# Mutating a minibinder against an iron-only hydrogenase subunit

The target is the NAD(P)-dependent iron-only hydrogenase iron-sulfur protein from Proteinivoraceae, or possibly one domain of it.

Target sequence: MKSLKELRELKEKALENLKLRNAPEGAKVRIHVGMGTCGIASGARDVFLGILEEINKKNLEGVSLIQVGCLGNCYEEPIVKVIYPDKEPEVYTKVNVEKGKEIVKNLKL

Starting minibinder: GPEWSFFIYIDNKKKKRGLIIETPKGPVPYELDSKEEALEAIEKMPEENREFAYEILEILLRQ

In silico complex, binder last:
């Protein structure tokens, strides 16, 4: 069983990762789902849930999923951005749930 | 203004899953060792965010 001190240190490290807007140690691919007002009205929450479900079902390693604010204009929403450490980000617009799941299936891990 | 948002990380190498809830007062991290703690945090959210938060938690706890 971890001591109270060890648990507090773990919490502090998690908070530091959030402040840097980075996944914890080991995450290599970051998926951002834009959750501006227009994005939510266009189904961005359902897209986020579909992506999360696919990541969880496939038990993927090295991936983080983040809800962020607006990533673009309303016409382009829902917007999903996939950020790789060694190449340019991939940006997808007008993403529906099925496309979101396809993005996860095609991740280059 | 500040919005309620969710940062989820899944680190299967370390067997860790985490939910970080950004609140108007700052981020609050939860390790998903106990759903009771996560459920209590969700109950403190604005009503419009709770359904989304419950759906996220349900997916994370499917194991």
């Amino acid at each position: 069983m971890k001591s109270l001190k060890e648990l507090r240190e773990l919490k502090e490290k998690a908070l530091e990762n959030l402040k840097l807007r980075n996944a914890p140690e080991g995450a290599k691919v970051r998926i951002h789902v834009g959750m501006g007002t227009c994005g939510i009205a266009s189904g961005a929450r359902d897209v986020f849930l579909g992506i999360l479900e696919e990541i969880n079902k496939k038990n993927l390693e090295g991936v983080s999923l983040i809800q962020v604010g607006c990533l673009g204009n309303c016409y382009e929403e829902p917007i999903v951005k996939v950020i790789y450490p060694d190449k340019e980000p991939e940006v997808y617009t007008k993403v529906n749930v099925e496309k979101g799941k396809e993005i996860v299936k095609n991740l280059k891990l | 203004g500040p919005e309620w948002s969710f940062f989820i990380y899944i680190d299967n190498k370390k067997k860790k899953r985490g939910l970080i809830i950004e609140t108007p007062k700052g981020p609050v991290p939860y390790e998903l060792d106990s759903k009771e703690e996560a459920l209590e945090a969700i109950e403190k959210m604005p009503e419009e965010n709770r359904e989304f938060a419950y759906e996220i938690l349900e997916i994370l706890l499917r194991q």

Every structure and every effect on binding described here is computed rather than measured.

## The second helix and the hairpin loop

The first step changes binder isoleucine 59 to methionine. From the second helix, Ile59 lies against target Leu49, Leu52, Glu53 and Asn56. The prediction flags a possible loss of affinity. The variant cannot be placed reliably, so we can only suspect that this helical surface prefers a branched side chain to a long, flexible one.

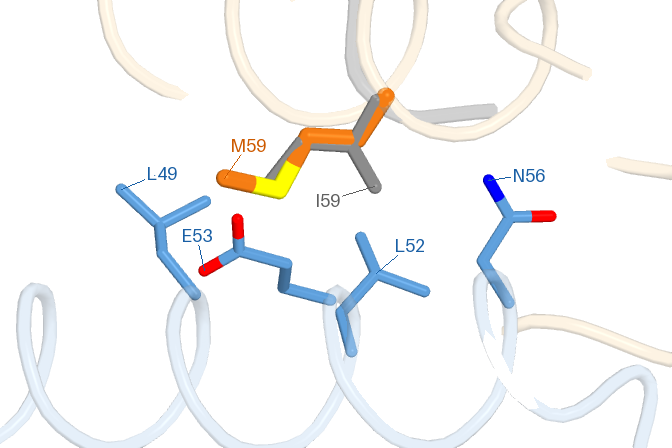
Isoleucine 59 to methionine, with the old side chain gray, the new one orange, and target Leu49, Leu52, Glu53 and Asn56 blue. Dashes in these pictures mark polar contacts in a single prediction; some don't hold up in repeat predictions, and the text doesn't count them.

Next comes asparagine 12 to tyrosine, in the loop between the binder's first two strands. Asn12 hydrogen-bonds to the backbone of target Asn59 and Leu60 and touches Glu61. The mutation is expected to leave affinity about the same, and it is not kept. Tyr12 retains only the Glu61 contact, which suggests that those hydrogen bonds contribute little in this pose.

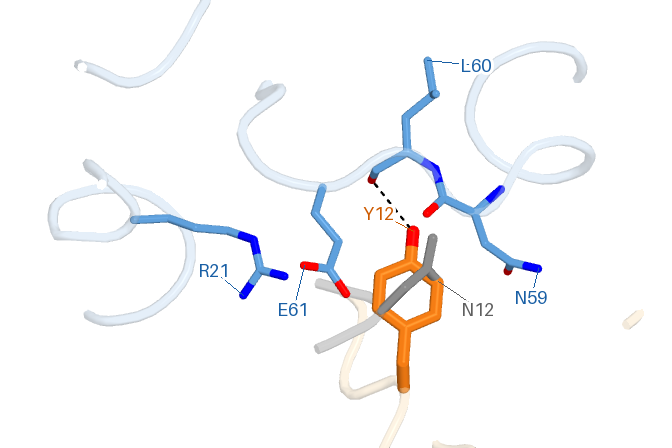
Asparagine 12 to tyrosine, near target Arg21, Asn59, Leu60 and Glu61.

## The binder's sheet

This step pairs phenylalanine 7 to tyrosine with isoleucine 20 to methionine, on the first and second strands. Both old residues touch target Leu18, and Phe7 also meets target Ile66. The modelled interaction gains strength, and the variant becomes the parent sequence. The binder shifts, leaving Tyr7 on Ile66 and Met20 on target Ala14, while binder Phe6 and Arg17 gain hydrogen bonds to target Gln67 and Leu60, respectively. Better seating may explain the gain, but neither mutation can be credited alone.

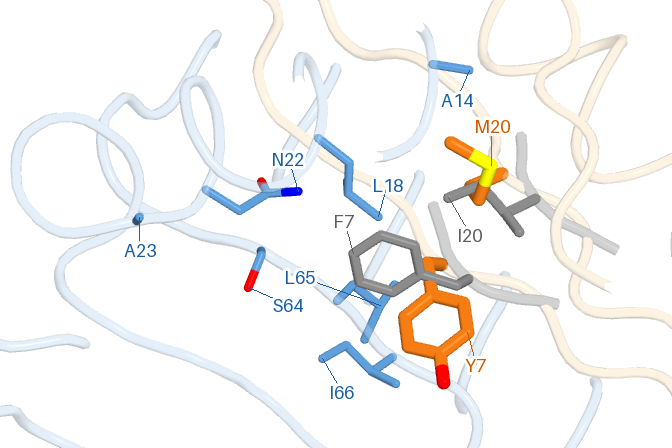
Phenylalanine 7 to tyrosine and isoleucine 20 to methionine, with target residues including Ala14, Leu18 and Ile66.

On the third strand, proline 29 to alanine replaces a residue that now rests on target Ala14. Following this mutation, predicted binding is reduced. Ala29 meets target Leu10 in a shifted pose, and although binder Glu37 gains a salt bridge to target Lys2, binder Phe6 loses its hydrogen bonds to target Gln67. The rigid proline may help hold an orientation that lets the strands pair.

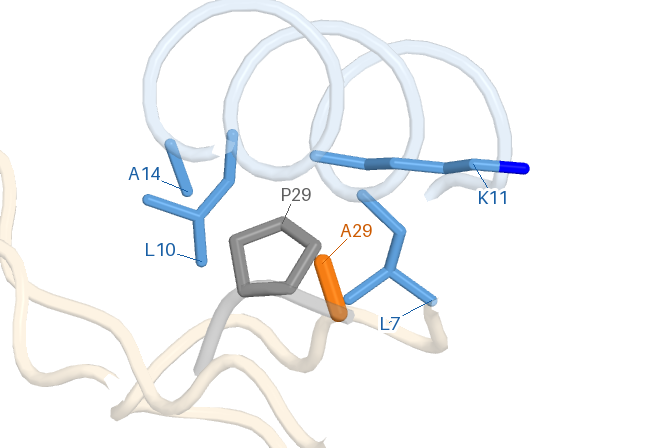
Proline 29 to alanine, beside target Leu7, Leu10, Lys11 and Ala14.

Phenylalanine 6 to leucine alters the first strand, where the Phe6 backbone pairs with target Gln67. With this mutation, the binder is predicted to bind worse. No dependable pose emerges, and the old contacts do not explain the loss, since leucine offers the same backbone groups.

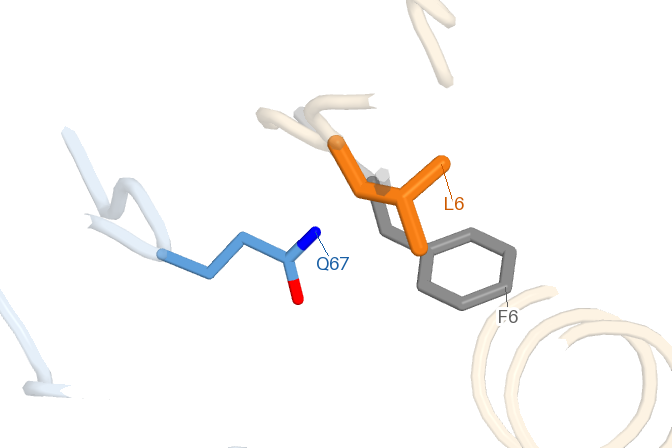
Phenylalanine 6 to leucine, opposite target Gln67.

## Along the target helix from Arg45 to Asn56

The next step combines arginine 17 to lysine with phenylalanine 52 to methionine. Binder Arg17, on the second strand, touches target Ile55 and hydrogen-bonds to Asn56, Asn59 and the Leu60 backbone. Binder Phe52, on the second helix, sits among target Met35, Arg45, Phe48 and Leu49. What the pair produces is much weaker predicted binding, with no trustworthy pose. Lysine has fewer hydrogen-bonding options and methionine lacks the ring, so either could be responsible.

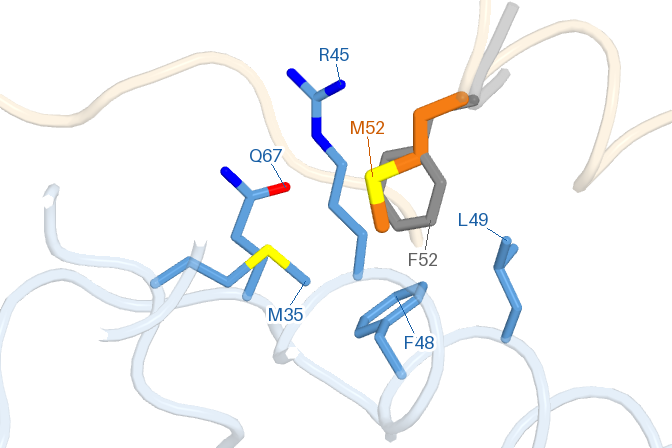
Phenylalanine 52 to methionine, among target Met35, Arg45, Phe48, Leu49 and Gln67.

Asparagine 49 to serine shortens a second-helix residue that only grazes target Arg45. The calculation flags a possible drop in affinity. The pose moves, and Ser49 makes no consistent contact with the target. So marginal a contact does not readily account for the result.

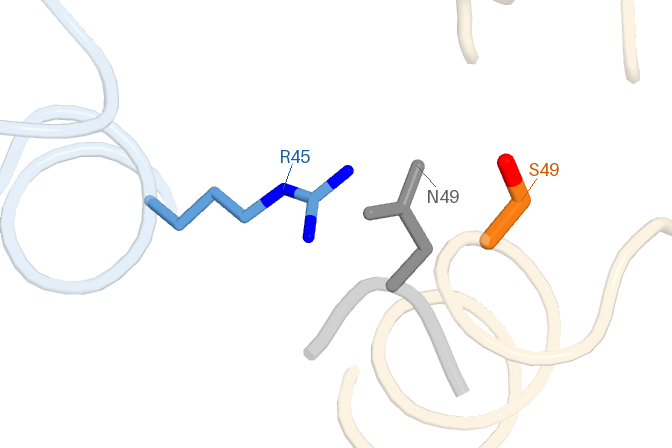
Asparagine 49 to serine, near target Arg45.

In the same binder helix, glutamate 48 to arginine comes together with phenylalanine 52 to leucine. Glu48 forms a salt bridge with target Arg45, which also borders the pocket holding Phe52. These mutations are expected to lower affinity sharply. The variant's placement is uncertain. Repulsion between the arginines and poorer filling of the pocket are both plausible, and this step cannot separate them.

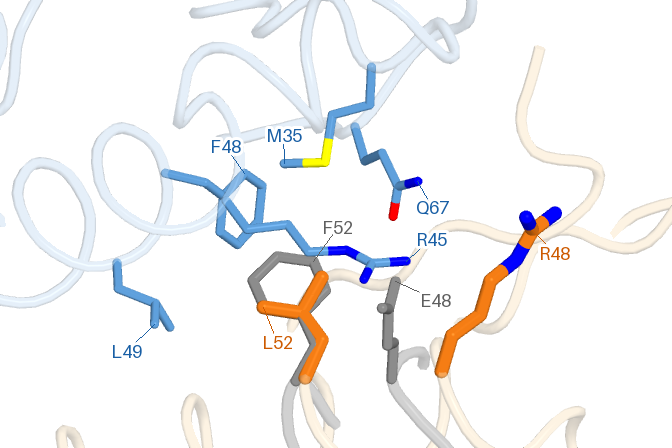
Glutamate 48 to arginine and phenylalanine 52 to leucine, laid onto the parent's pose by target Met35, Arg45, Phe48 and Leu49.

Glutamate 55 to valine changes a binder residue that leans on target Leu49. The computed interaction loses a great deal of strength against the parent sequence, and no reliable pose is found. Valine might seem a natural partner for leucine, but it is shorter than glutamate and less favorable in a helix, and either property could matter.

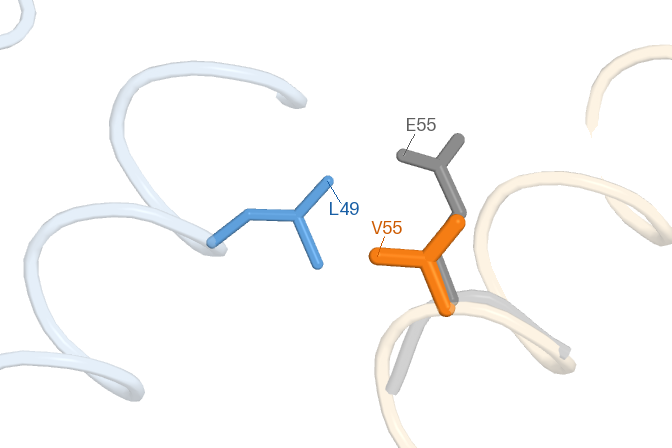
Glutamate 55 to valine, laid onto the parent's pose beside target Leu49.

## The hairpin and the target's loops

Glycine 18 to leucine adds a side chain to the binder's second strand, at a position with no lasting target contact. Following this mutation, predicted binding is greatly enhanced, and the variant becomes the parent sequence. Leu18 reaches target Pro24 and the binder resettles, bringing its Tyr7 onto target Ser64 and its Tyr9 onto target Ala27 and Gly62. Binder Arg17 gives up its bonds to target Asn59 and Leu60. The benefit probably reflects this wider repacking as well as the new hydrophobic contact.

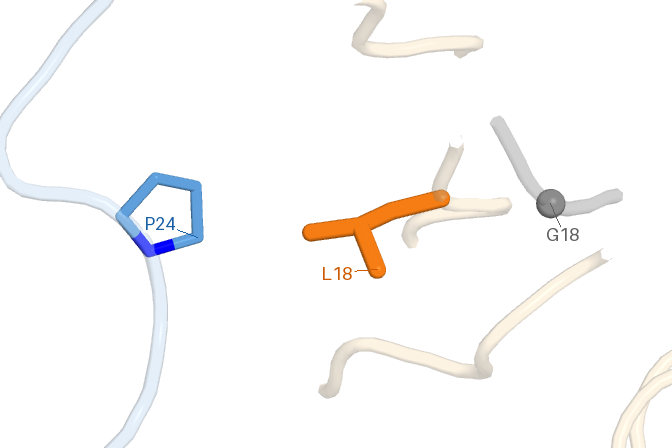
Glycine 18 to leucine, next to target Pro24.

In the hairpin loop, lysine 13 to asparagine replaces a residue that lies along target Asn59, Leu60 and Glu61, its backbone bonded to Asn59. If this mutation is made, the binder is expected to bind far worse. Asn13 keeps only Glu61, the pose shifts, and binder Tyr9 and Asp11 lose contacts at target Gly62. Lysine's long aliphatic stem may help hold the two loops together.

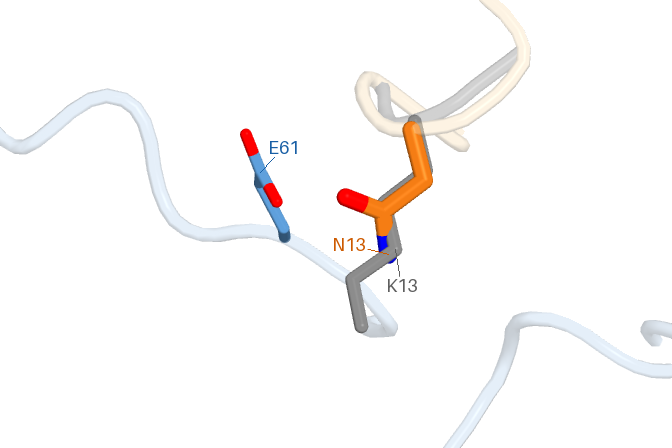
Lysine 13 to asparagine near target Glu61, with the old binder laid onto the new pose.

## The Phe48 pocket and the target's loop backbone

Phenylalanine 52 to isoleucine changes only the binder residue lodged among target Met35, Arg45, Phe48 and Leu49. The predicted result is much weaker binding. In a shifted pose, Ile52 touches Met35 and Arg45 but misses Phe48 and Leu49, and a new salt bridge from binder Glu51 to Arg45 does not compensate. The pocket seems to need the reach and flat face of the ring.

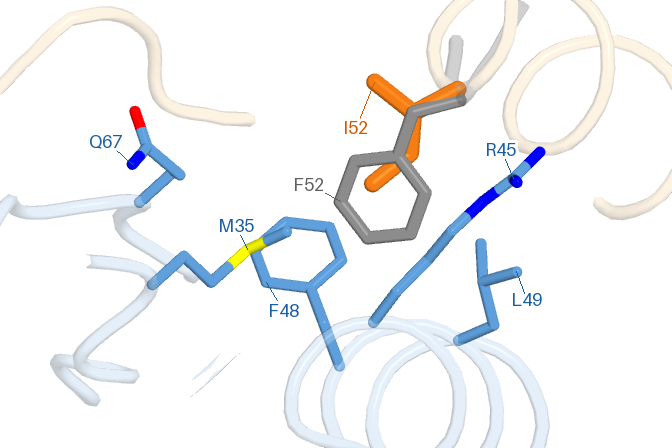
Phenylalanine 52 to isoleucine, among target Met35, Arg45, Phe48, Leu49 and Gln67.

Asparagine 12 to glutamine returns to the binder loop. In the current parent sequence, Asn12 hydrogen-bonds to the backbone of target Ile55, Asn56 and Lys58, and its own backbone pairs with target Leu60. The prediction flags a possible large loss of affinity. Gln12 touches only target Glu61, and binder Tyr7 and Tyr9 lose their recently gained contacts. Asparagine appears to cap the end of the target helix, in a geometry that an extra methylene spoils. That cap was absent when tyrosine was tried, which may explain the earlier tolerance.

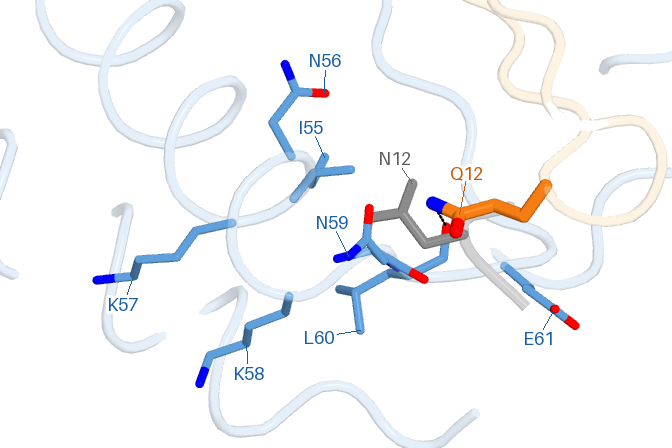
Asparagine 12 to glutamine, with the target segment from Ile55 to Glu61.

Phenylalanine 52 to tyrosine adds a hydroxyl to the binder ring that meets target Met35, Arg45, Phe48 and Leu49. The mutation is expected to lower affinity greatly. Tyr52 gains a hydrogen bond to target Gln67 and keeps the other contacts, except for Met35. Aromaticity alone seems insufficient, and accommodating the polar hydroxyl probably costs more than its bond returns.

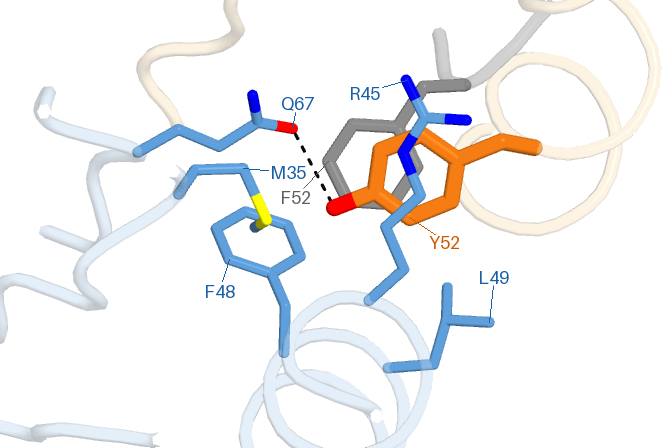
Phenylalanine 52 to tyrosine, with target Met35, Arg45, Phe48, Leu49 and Gln67.

Another step joins tyrosine 9 to phenylalanine with phenylalanine 52 to leucine. Binder Tyr9 rests on target Pro24, Ala27 and Gly62, while Phe52 fills its pocket. The modelled interaction is far weaker than that of the parent sequence. Phe9 trades Pro24 for target Gly26, and Leu52 no longer reaches target Phe48. The other results at position 52 make leucine the likelier cause, though a role for the missing hydroxyl cannot be excluded.

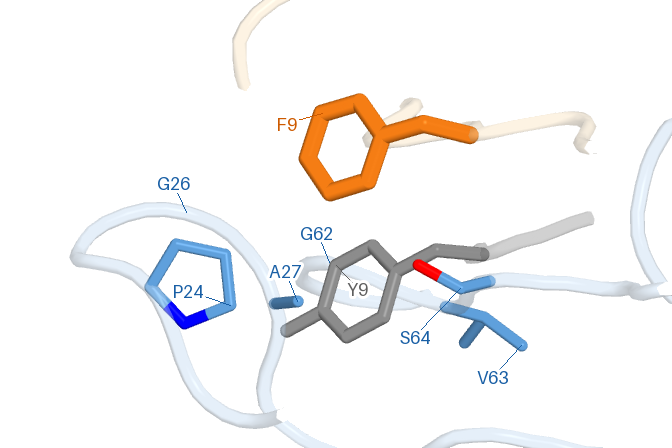
Tyrosine 9 to phenylalanine, with target residues including Pro24, Gly26, Ala27 and Gly62.

## The hairpin tip and the helical face

Aspartate 11 to phenylalanine alters the end of the binder's first strand, where Asp11 touches target Glu61 and Gly62 and hydrogen-bonds to the Gly62 backbone. Following the mutation, computed binding is strongly reduced. Phe11 lands on target Pro24 in a shifted pose, and binder Tyr9 leaves target Ala27 and Gly62. The small polar side chain probably fixes the strand's position through a bond that a phenyl ring cannot make.

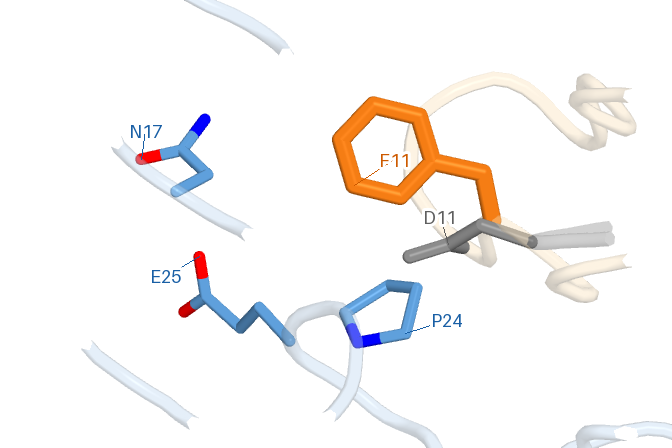
Aspartate 11 to phenylalanine near target Asn17, Pro24 and Glu25, with the old binder laid onto the new pose.

Asparagine 12 to leucine puts a similarly sized nonpolar group where the binder bonds to the backbone of target Ile55, Asn56 and Lys58. With this mutation, the binder is predicted to bind much worse. The pose changes, Leu12 merely brushes target Lys28, and binder Tyr7 and Tyr9 again lose contacts. Taken with the glutamine result, this suggests that the site now needs both the amide and its exact reach.

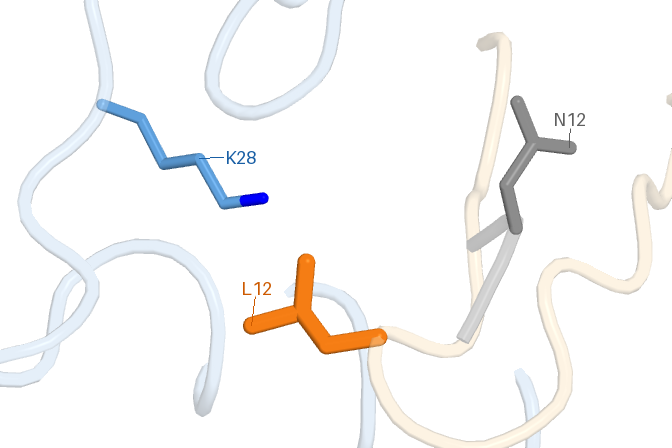
Asparagine 12 to leucine near target Lys28, with the old binder laid onto the new pose.

Isoleucine 56 to valine trims a second-helix residue that contacts target Phe48 and Leu52. What this produces is tighter predicted binding, and the mutation is kept. Val56 holds the same partners, while binder Asn12 gains contact with target Asn59 and binder Pro27 with target Leu20. The local contacts do not explain the gain, although a smaller side chain may let the surfaces settle more comfortably.

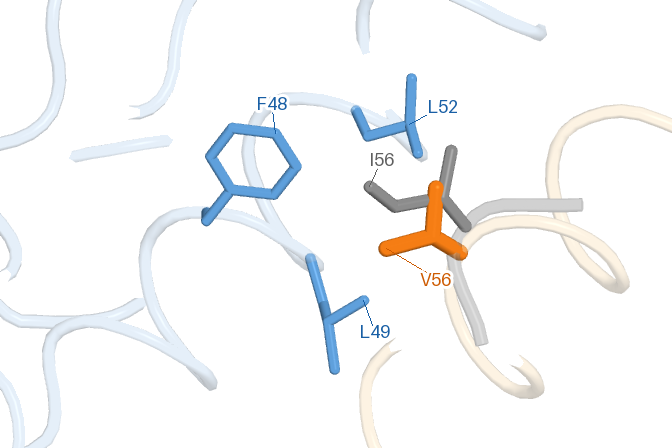
Isoleucine 56 to valine, against target Phe48, Leu49 and Leu52.

## The whole interface

The best design carries phenylalanine 7 to tyrosine, glycine 18 to leucine, isoleucine 20 to methionine and isoleucine 56 to valine. It is predicted to bind far better than the start, with a confidently modelled interface.

Final sequence: GPEWSFYIYIDNKKKKRLLMIETPKGPVPYELDSKEEALEAIEKMPEENREFAYEVLEILLRQ

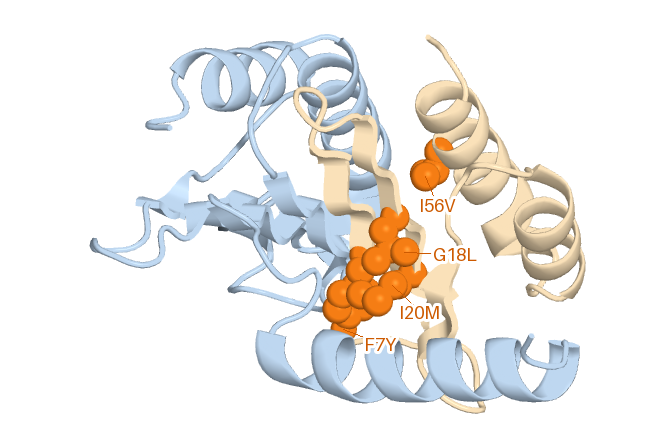
The final complex, with the target pale blue, the binder pale orange and the side chains that differ from the start as orange spheres.

The predictions favor a binder whose first strand extends the target's sheet, with the backbones of Phe6, Ile8 and Ile10 paired to target Gln67, Leu65 and Val63. At the hairpin tip they favor precise polar chemistry: Asp11 against target Gly62, Asn12 capping the target helix, and the long Lys13 along target Asn59 to Glu61. In the binder's sheet they prefer Pro29, Tyr7 and Met20 as a pair, and leucine over glycine at position 18. Neither Leu18 nor Met20 keeps a steady target contact in the final model, so any benefit from them may be indirect.

On the second helix, the predictions favor an unsubstituted phenyl ring at position 52, against target Met35, Arg45, Phe48 and Leu49. Beside it they prefer Glu55 on target Leu49, a compact Val56 on target Phe48 and Leu52, and a branched Ile59 further along the same face. They argue against aliphatic or hydroxylated replacements for Phe52, against lengthening Asn12 or shortening Lys13, and against trading the seated hairpin's hydrogen bonds for hydrophobic bulk.